# Shaping a minibinder for a Tepidibacillus acetyltransferase

The target, an acetyltransferase from Tepidibacillus: MQKLIYKLVTNQQELKDAFSIREVVFIDEQQVPKELEMDEYDNTATHFIVYDDKRPVATARMREYHDPSTVKIERVAVLKDERGKGIGKKLMTFIEQEALKMGFKTLRLNAQRHAETFYKDLGYMTISEAFDEAGIEHVTMEKKS

The starting binder, 92 residues long: SKYTFEEVMKEVDELVEMKKKGHREYLKKQPGYTEKKLESVLKRVEEIREEAEELAKKVDVSTDEGKKEVMDFAFEEMLDLRDIVVGNFNKN

The binder's first helix lies against target residues Gln31 to Leu36. Its third helix crosses a charged patch that includes target Arg63, Lys72, Glu74 and Arg75, and its tail runs past target Val76 toward Phe118 and Tyr119. All structures and outcomes here are computed predictions, not measurements. Each mutant is made from, and compared with, the baseline, meaning the best design so far.

## The first and third helices

What happens with tyrosine in place of the binder's His23, which rests against target Leu36?

Result: Predicted binding is about the same, and His23 stays. Tyrosine also leans on target Leu36, suggesting that either ring can cover this leucine.

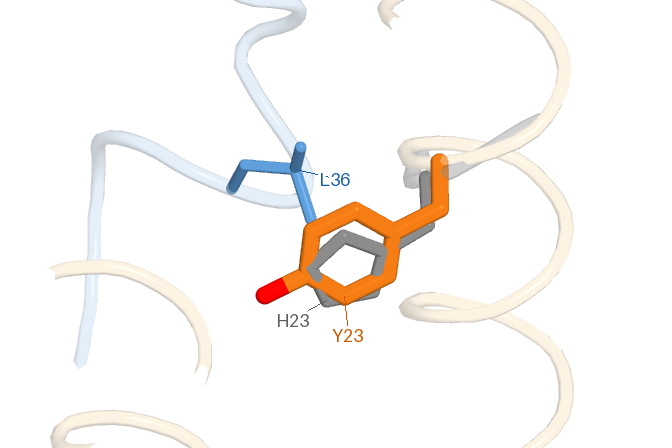
Tyrosine (orange) in place of His23 (gray), beside target Leu36 (blue). Each close-up shows one of several predicted models, with close polar atoms joined by dashes; some don't hold up in repeat predictions, and the text doesn't count them.

What about histidine in place of Asp83, which forms salt bridges with target Lys72 and Arg75, close to Glu74?

Result: Predicted binding is far weaker, and the mutant cannot be placed reliably on the target. Histidine lacks the negative charge that probably holds the helix to those basic residues.

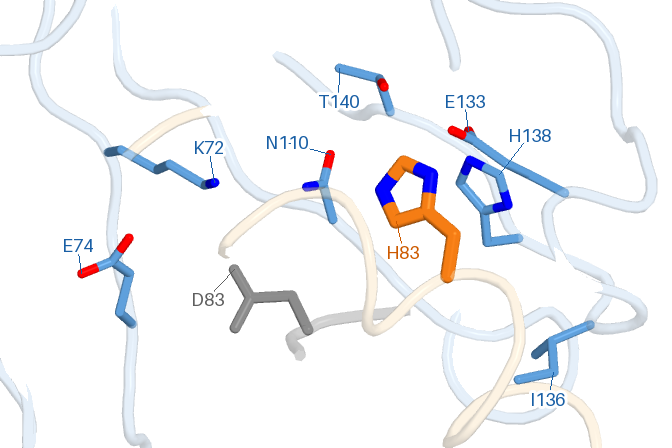
Histidine in place of Asp83, overlaid on the baseline pose near target Lys72, Glu74 and Asn110.

How does the binder fare with alanine in place of Leu81, a third-helix residue with no consistent target contact?

Result: It is a much poorer predicted binder, with no dependable pose. Interface contacts do not explain this; leucine may support the binder's own fold.

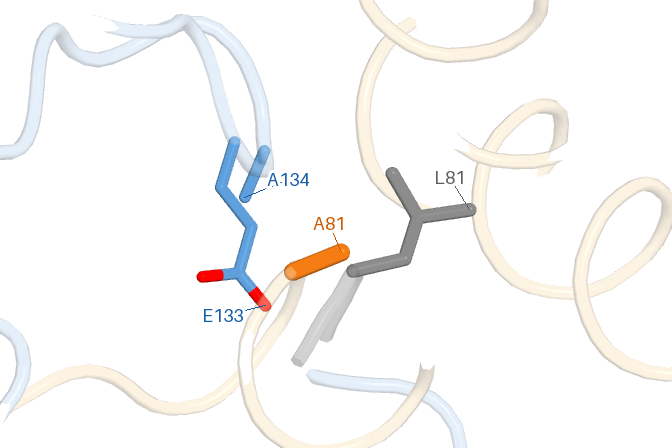
Alanine in place of Leu81, with target Glu133 and Ala134.

Binder Arg82 lies against target Leu36 and Arg75 and forms a salt bridge with Glu37. What does tyrosine do in its place?

Result: The mutant is expected to be a far weaker binder, and its position is uncertain. A neutral ring cannot form the salt bridge, which may account for the loss.

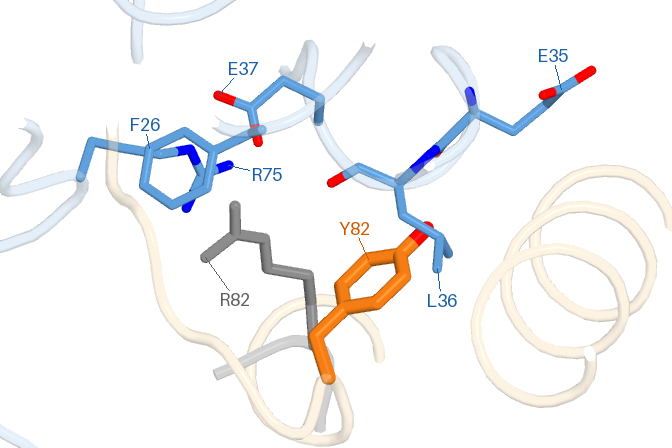
Tyrosine in place of Arg82, overlaid on the baseline pose near target Leu36, Glu37 and Arg75.

## The tail and nearby helix contacts

What follows from methionine in place of Phe89, which nestles among target Val76, Gly88, Phe118 and Tyr119?

Result: Predicted binding is stronger, and this mutant becomes the baseline. Met89 touches target Val76, Ala115, Phe118 and Tyr119, while its tail neighbours form new hydrogen bonds with target Arg75, Val78 and Gln30. A flexible hydrophobic chain may let the tail settle better than a ring does.

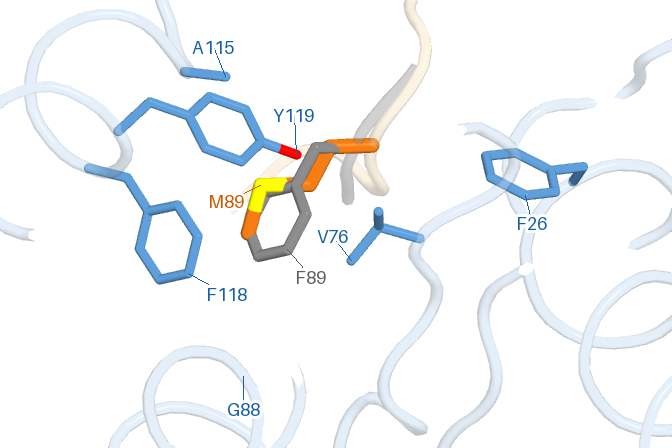
Methionine in place of Phe89, among target Val76, Ala115, Phe118 and Tyr119.

What about asparagine in place of Lys91, which touches target His114 and hydrogen-bonds through its backbone to target Gln30?

Result: This is a poorer predicted binder. Asn91 sits against target Val78 instead, which apparently does not make up for the lost contacts in this setting.

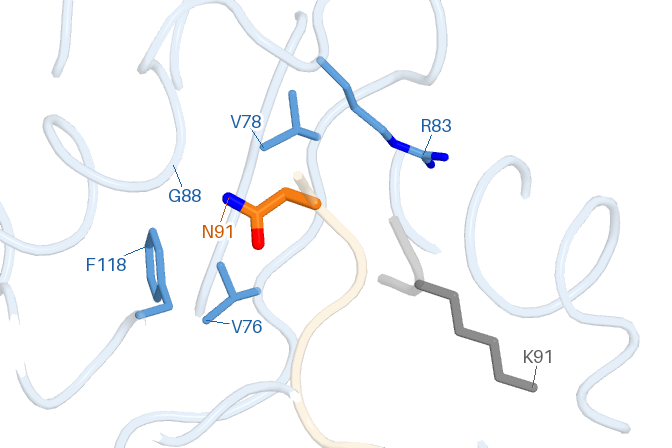
Asparagine in place of Lys91 near target Val78 and Arg83, with the baseline overlaid on the new pose.

Binder Gly22 grazes target Pro33, Glu35 and Leu36; binder Phe75 rests on target Glu40 and Tyr41; and binder Val85's backbone hydrogen-bonds to target Gln112. What happens with methionine, leucine and phenylalanine in their respective places?

Result: Predicted binding is much weaker, and no reliable pose emerges. Added bulk at 22 or 85 could crowd the interface, but the three mutations cannot be judged separately.

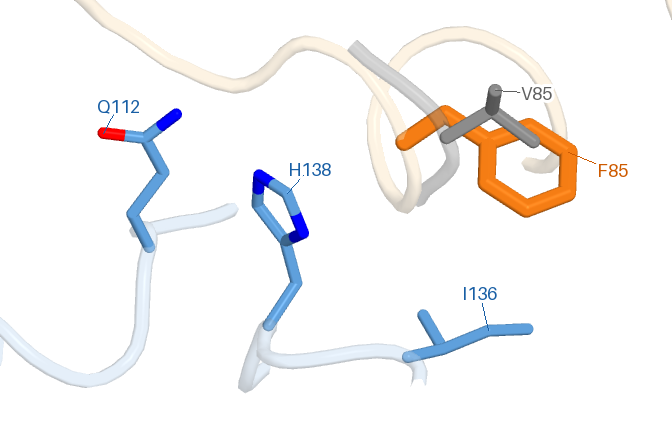
Phenylalanine in place of Val85, with target Gln112, Ile136 and His138.

What does tyrosine do in place of Met89, which contacts target Val76, Ala115, Phe118 and Tyr119?

Result: The mutant is expected to be a weaker binder. Tyr89 leaves the target's aromatic pair, lying against target Arg83 and pairing its backbone with Val76. The hydrophobic pocket may suit a rigid, polar-tipped ring poorly.

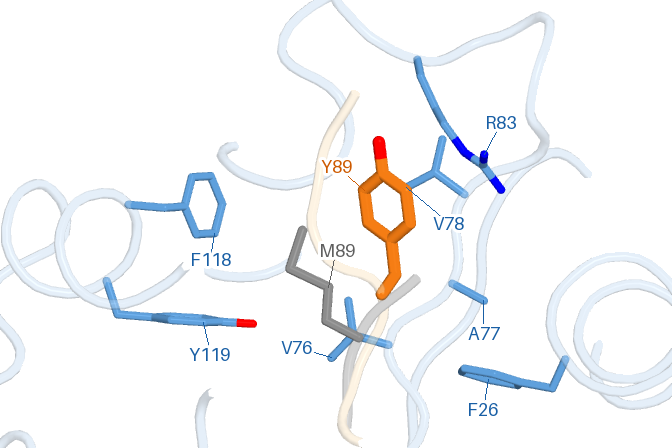
Tyrosine in place of Met89, with target Val76, Arg83, Phe118 and Tyr119.

How does glutamine fare in place of Arg82, the salt-bridge partner of target Glu37?

Result: Predicted binding is weaker. Glutamine still touches target Leu36 and hydrogen-bonds to its backbone, but the salt bridge is gone, again suggesting that the charge matters.

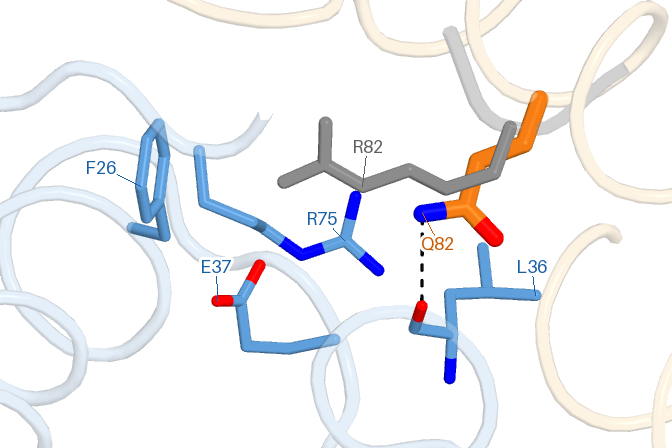
Glutamine in place of Arg82, near target Leu36, Glu37 and Arg75.

What about tryptophan in place of Asn88, which hydrogen-bonds to the target backbone at Arg75, Val76 and Asn110?

Result: This is a far poorer predicted binder. Trp88 presses on target Val76 and Tyr119 without those bonds, and binder Met89 loses target Phe118 and Tyr119. The large ring probably displaces the tail.

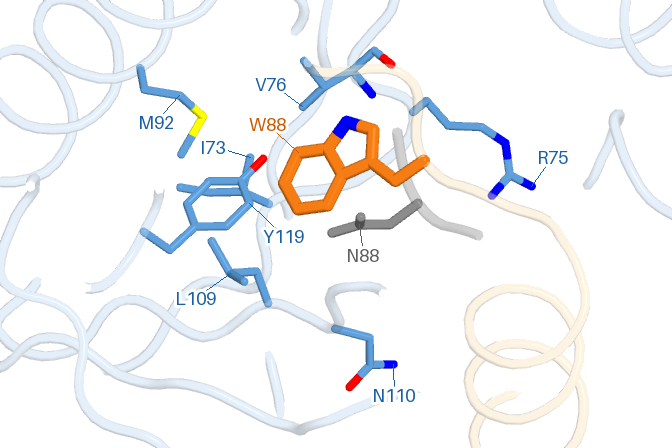
Tryptophan in place of Asn88, with target Arg75, Val76, Asn110 and Tyr119.

What comes of combining alanine in place of Gly22, tyrosine in place of Phe75 and asparagine in place of Lys91? The glycine skims target Pro33, Glu35 and Leu36, the phenylalanine meets Glu40 and Tyr41, and the lysine meets Gln30 and His114.

Result: The mutant is a better predicted binder, and all three mutations join the baseline. Ala22 fits against target Pro33 and Leu36, while Tyr75 only brushes target Glu40 and Tyr41, and Asn91 target Arg83. Because Asn91 alone is unfavourable, the gain presumably needs one or both of the others. Alanine's methyl group may fill a small gap, but no mutant isolates it.

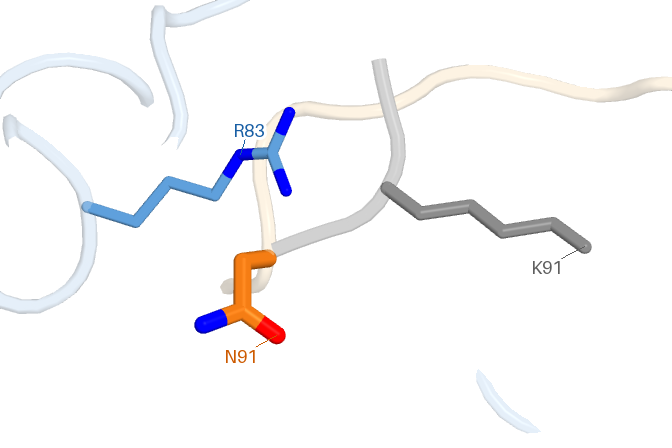
Asparagine in place of Lys91 near target Arg83, with the previous baseline overlaid on the new pose.

Binder Tyr26 hydrogen-bonds to target Gln30 and covers Val32 and Pro33; binder Lys37 touches target Ile136; and binder Val86 meets target Phe26 and Val32. What happens with asparagine in place of both Tyr26 and Lys37, and isoleucine in place of Val86?

Result: Predicted binding is far weaker, with no trustworthy placement. Losing the tyrosine's broad surface is one plausible cause, though any of the three could contribute.

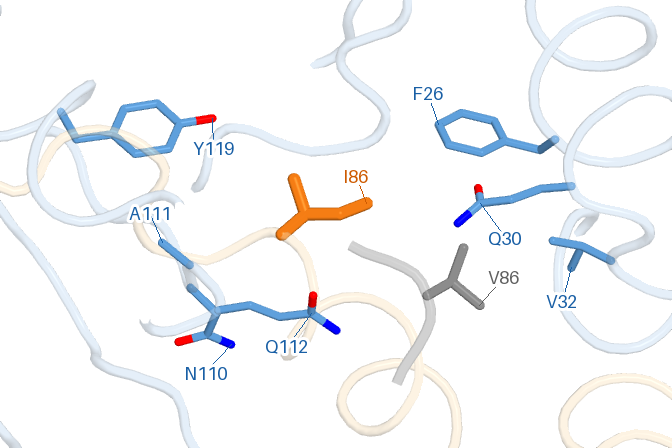
Isoleucine in place of Val86, overlaid on the baseline pose near target Phe26, Val32 and Gln112.

## The charged patch

What does tyrosine do in place of Asp83, now paired with target Lys72 and still near Glu74?

Result: The mutant is expected to be a much weaker binder, and its pose is unresolved. As with histidine, lost charge, added bulk or both may be responsible.

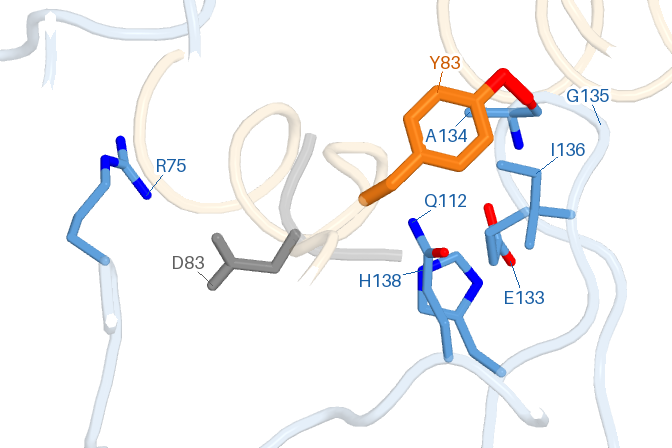
Tyrosine in place of Asp83, with target Arg75, Gln112 and His138.

On this baseline, how does tyrosine fare in place of Arg82, which still contacts target Leu36, Glu37 and Arg75?

Result: Predicted binding is again far weaker. Tyrosine touches the same target residues and hydrogen-bonds to Glu37, so a neutral contact seems a poor substitute for the salt bridge.

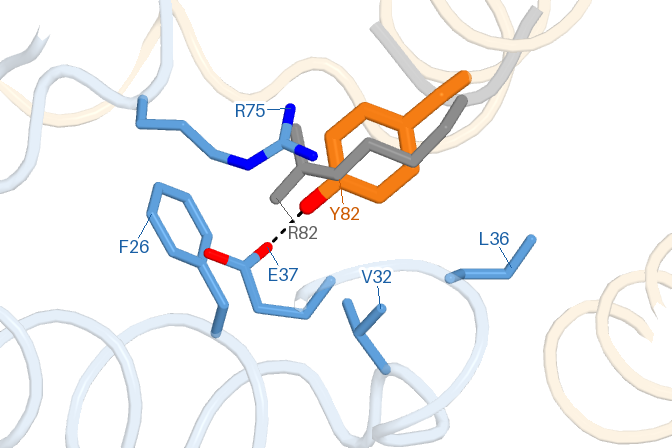
Tyrosine in place of Arg82, beside target Leu36, Glu37 and Arg75.

What about asparagine in place of Leu79, which lies against target Tyr41 and Arg63?

Result: This mutant is expected to be a stronger binder and becomes the baseline. Asn79 keeps the contact with target Tyr41 and adds hydrogen bonds to Arg61, Glu74 and Arg75. An amide both donates and accepts hydrogen bonds, which likely suits these mixed charges better than leucine's hydrocarbon.

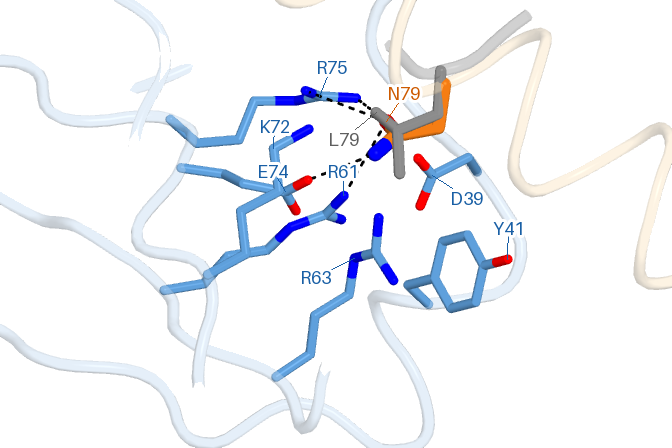
Asparagine in place of Leu79, among target Tyr41, Arg61, Glu74 and Arg75.

What follows from threonine in place of Asp80, which forms salt bridges with target Arg63 and Lys72 and hydrogen-bonds to Tyr65?

Result: Predicted binding is essentially unchanged, so Asp80 stays. Threonine hydrogen-bonds to target Lys72, while binder Glu76 picks up a salt bridge to that lysine. This rearrangement, and less repulsion from target Glu74, may offset the losses.

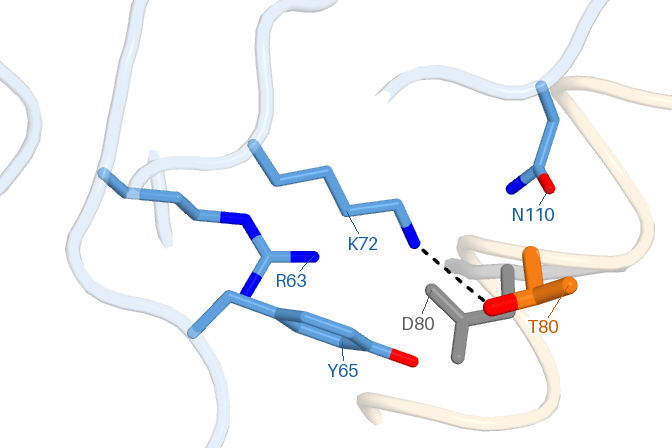
Threonine in place of Asp80, near target Arg63, Tyr65 and Lys72.

## The loop after the first helix

What happens with tyrosine in place of the binder's Gln30, which hydrogen-bonds to the backbone of the target's own Gln30?

Result: The mutant is a poorer predicted binder. Tyrosine finds no lasting target contact, so the missing hydrogen bond is a likely cause.

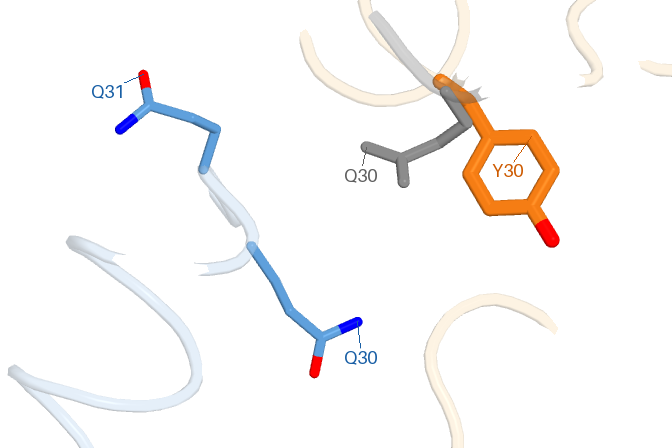
Tyrosine in place of binder Gln30, near target Gln30 and Gln31.

## The whole interface

The best design carries Ala22, Tyr75, Asn79, Met89 and Asn91, and is a far better predicted binder than the starting design.

Its sequence: SKYTFEEVMKEVDELVEMKKKAHREYLKKQPGYTEKKLESVLKRVEEIREEAEELAKKVDVSTDEGKKEVMDFAYEEMNDLRDIVVGNMNNN

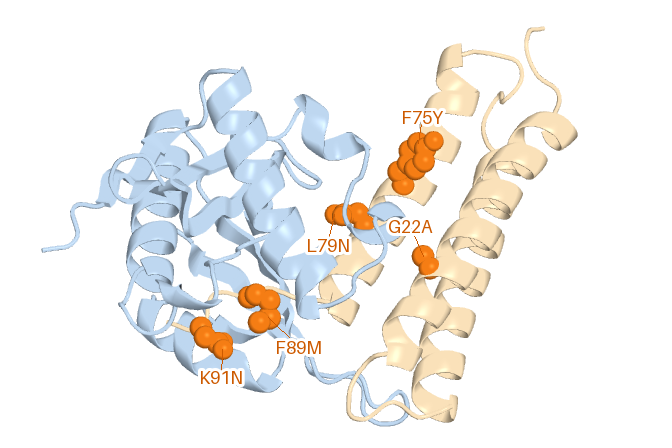
The final complex, with the target pale blue, the binder pale orange and the mutated side chains as orange spheres.

On the binder's third helix, the predictions favor matched polar side chains: asparagine at 79 among the target's mixed charges, arginine at 82 facing target Glu37, and aspartate at 83 facing target Lys72. Leu81 is worth keeping despite its lack of consistent target contact.

In the tail, they favor a compact asparagine at 88, bonded to the target backbone, and a flexible hydrophobic residue at 89. The tail's exact fit is less certain, since Met89 ends up against target Val25, Phe26 and Gln30. Elsewhere in the binder, glutamine is preferred to tyrosine at 30, while 23 tolerates tyrosine and 80 threonine. Ala22, Tyr75 and Asn91 are supported only as a set.

Above all, the predictions argue against trading the charges at binder positions 82 and 83 for rings, and against bulky aromatics at 88 and 89.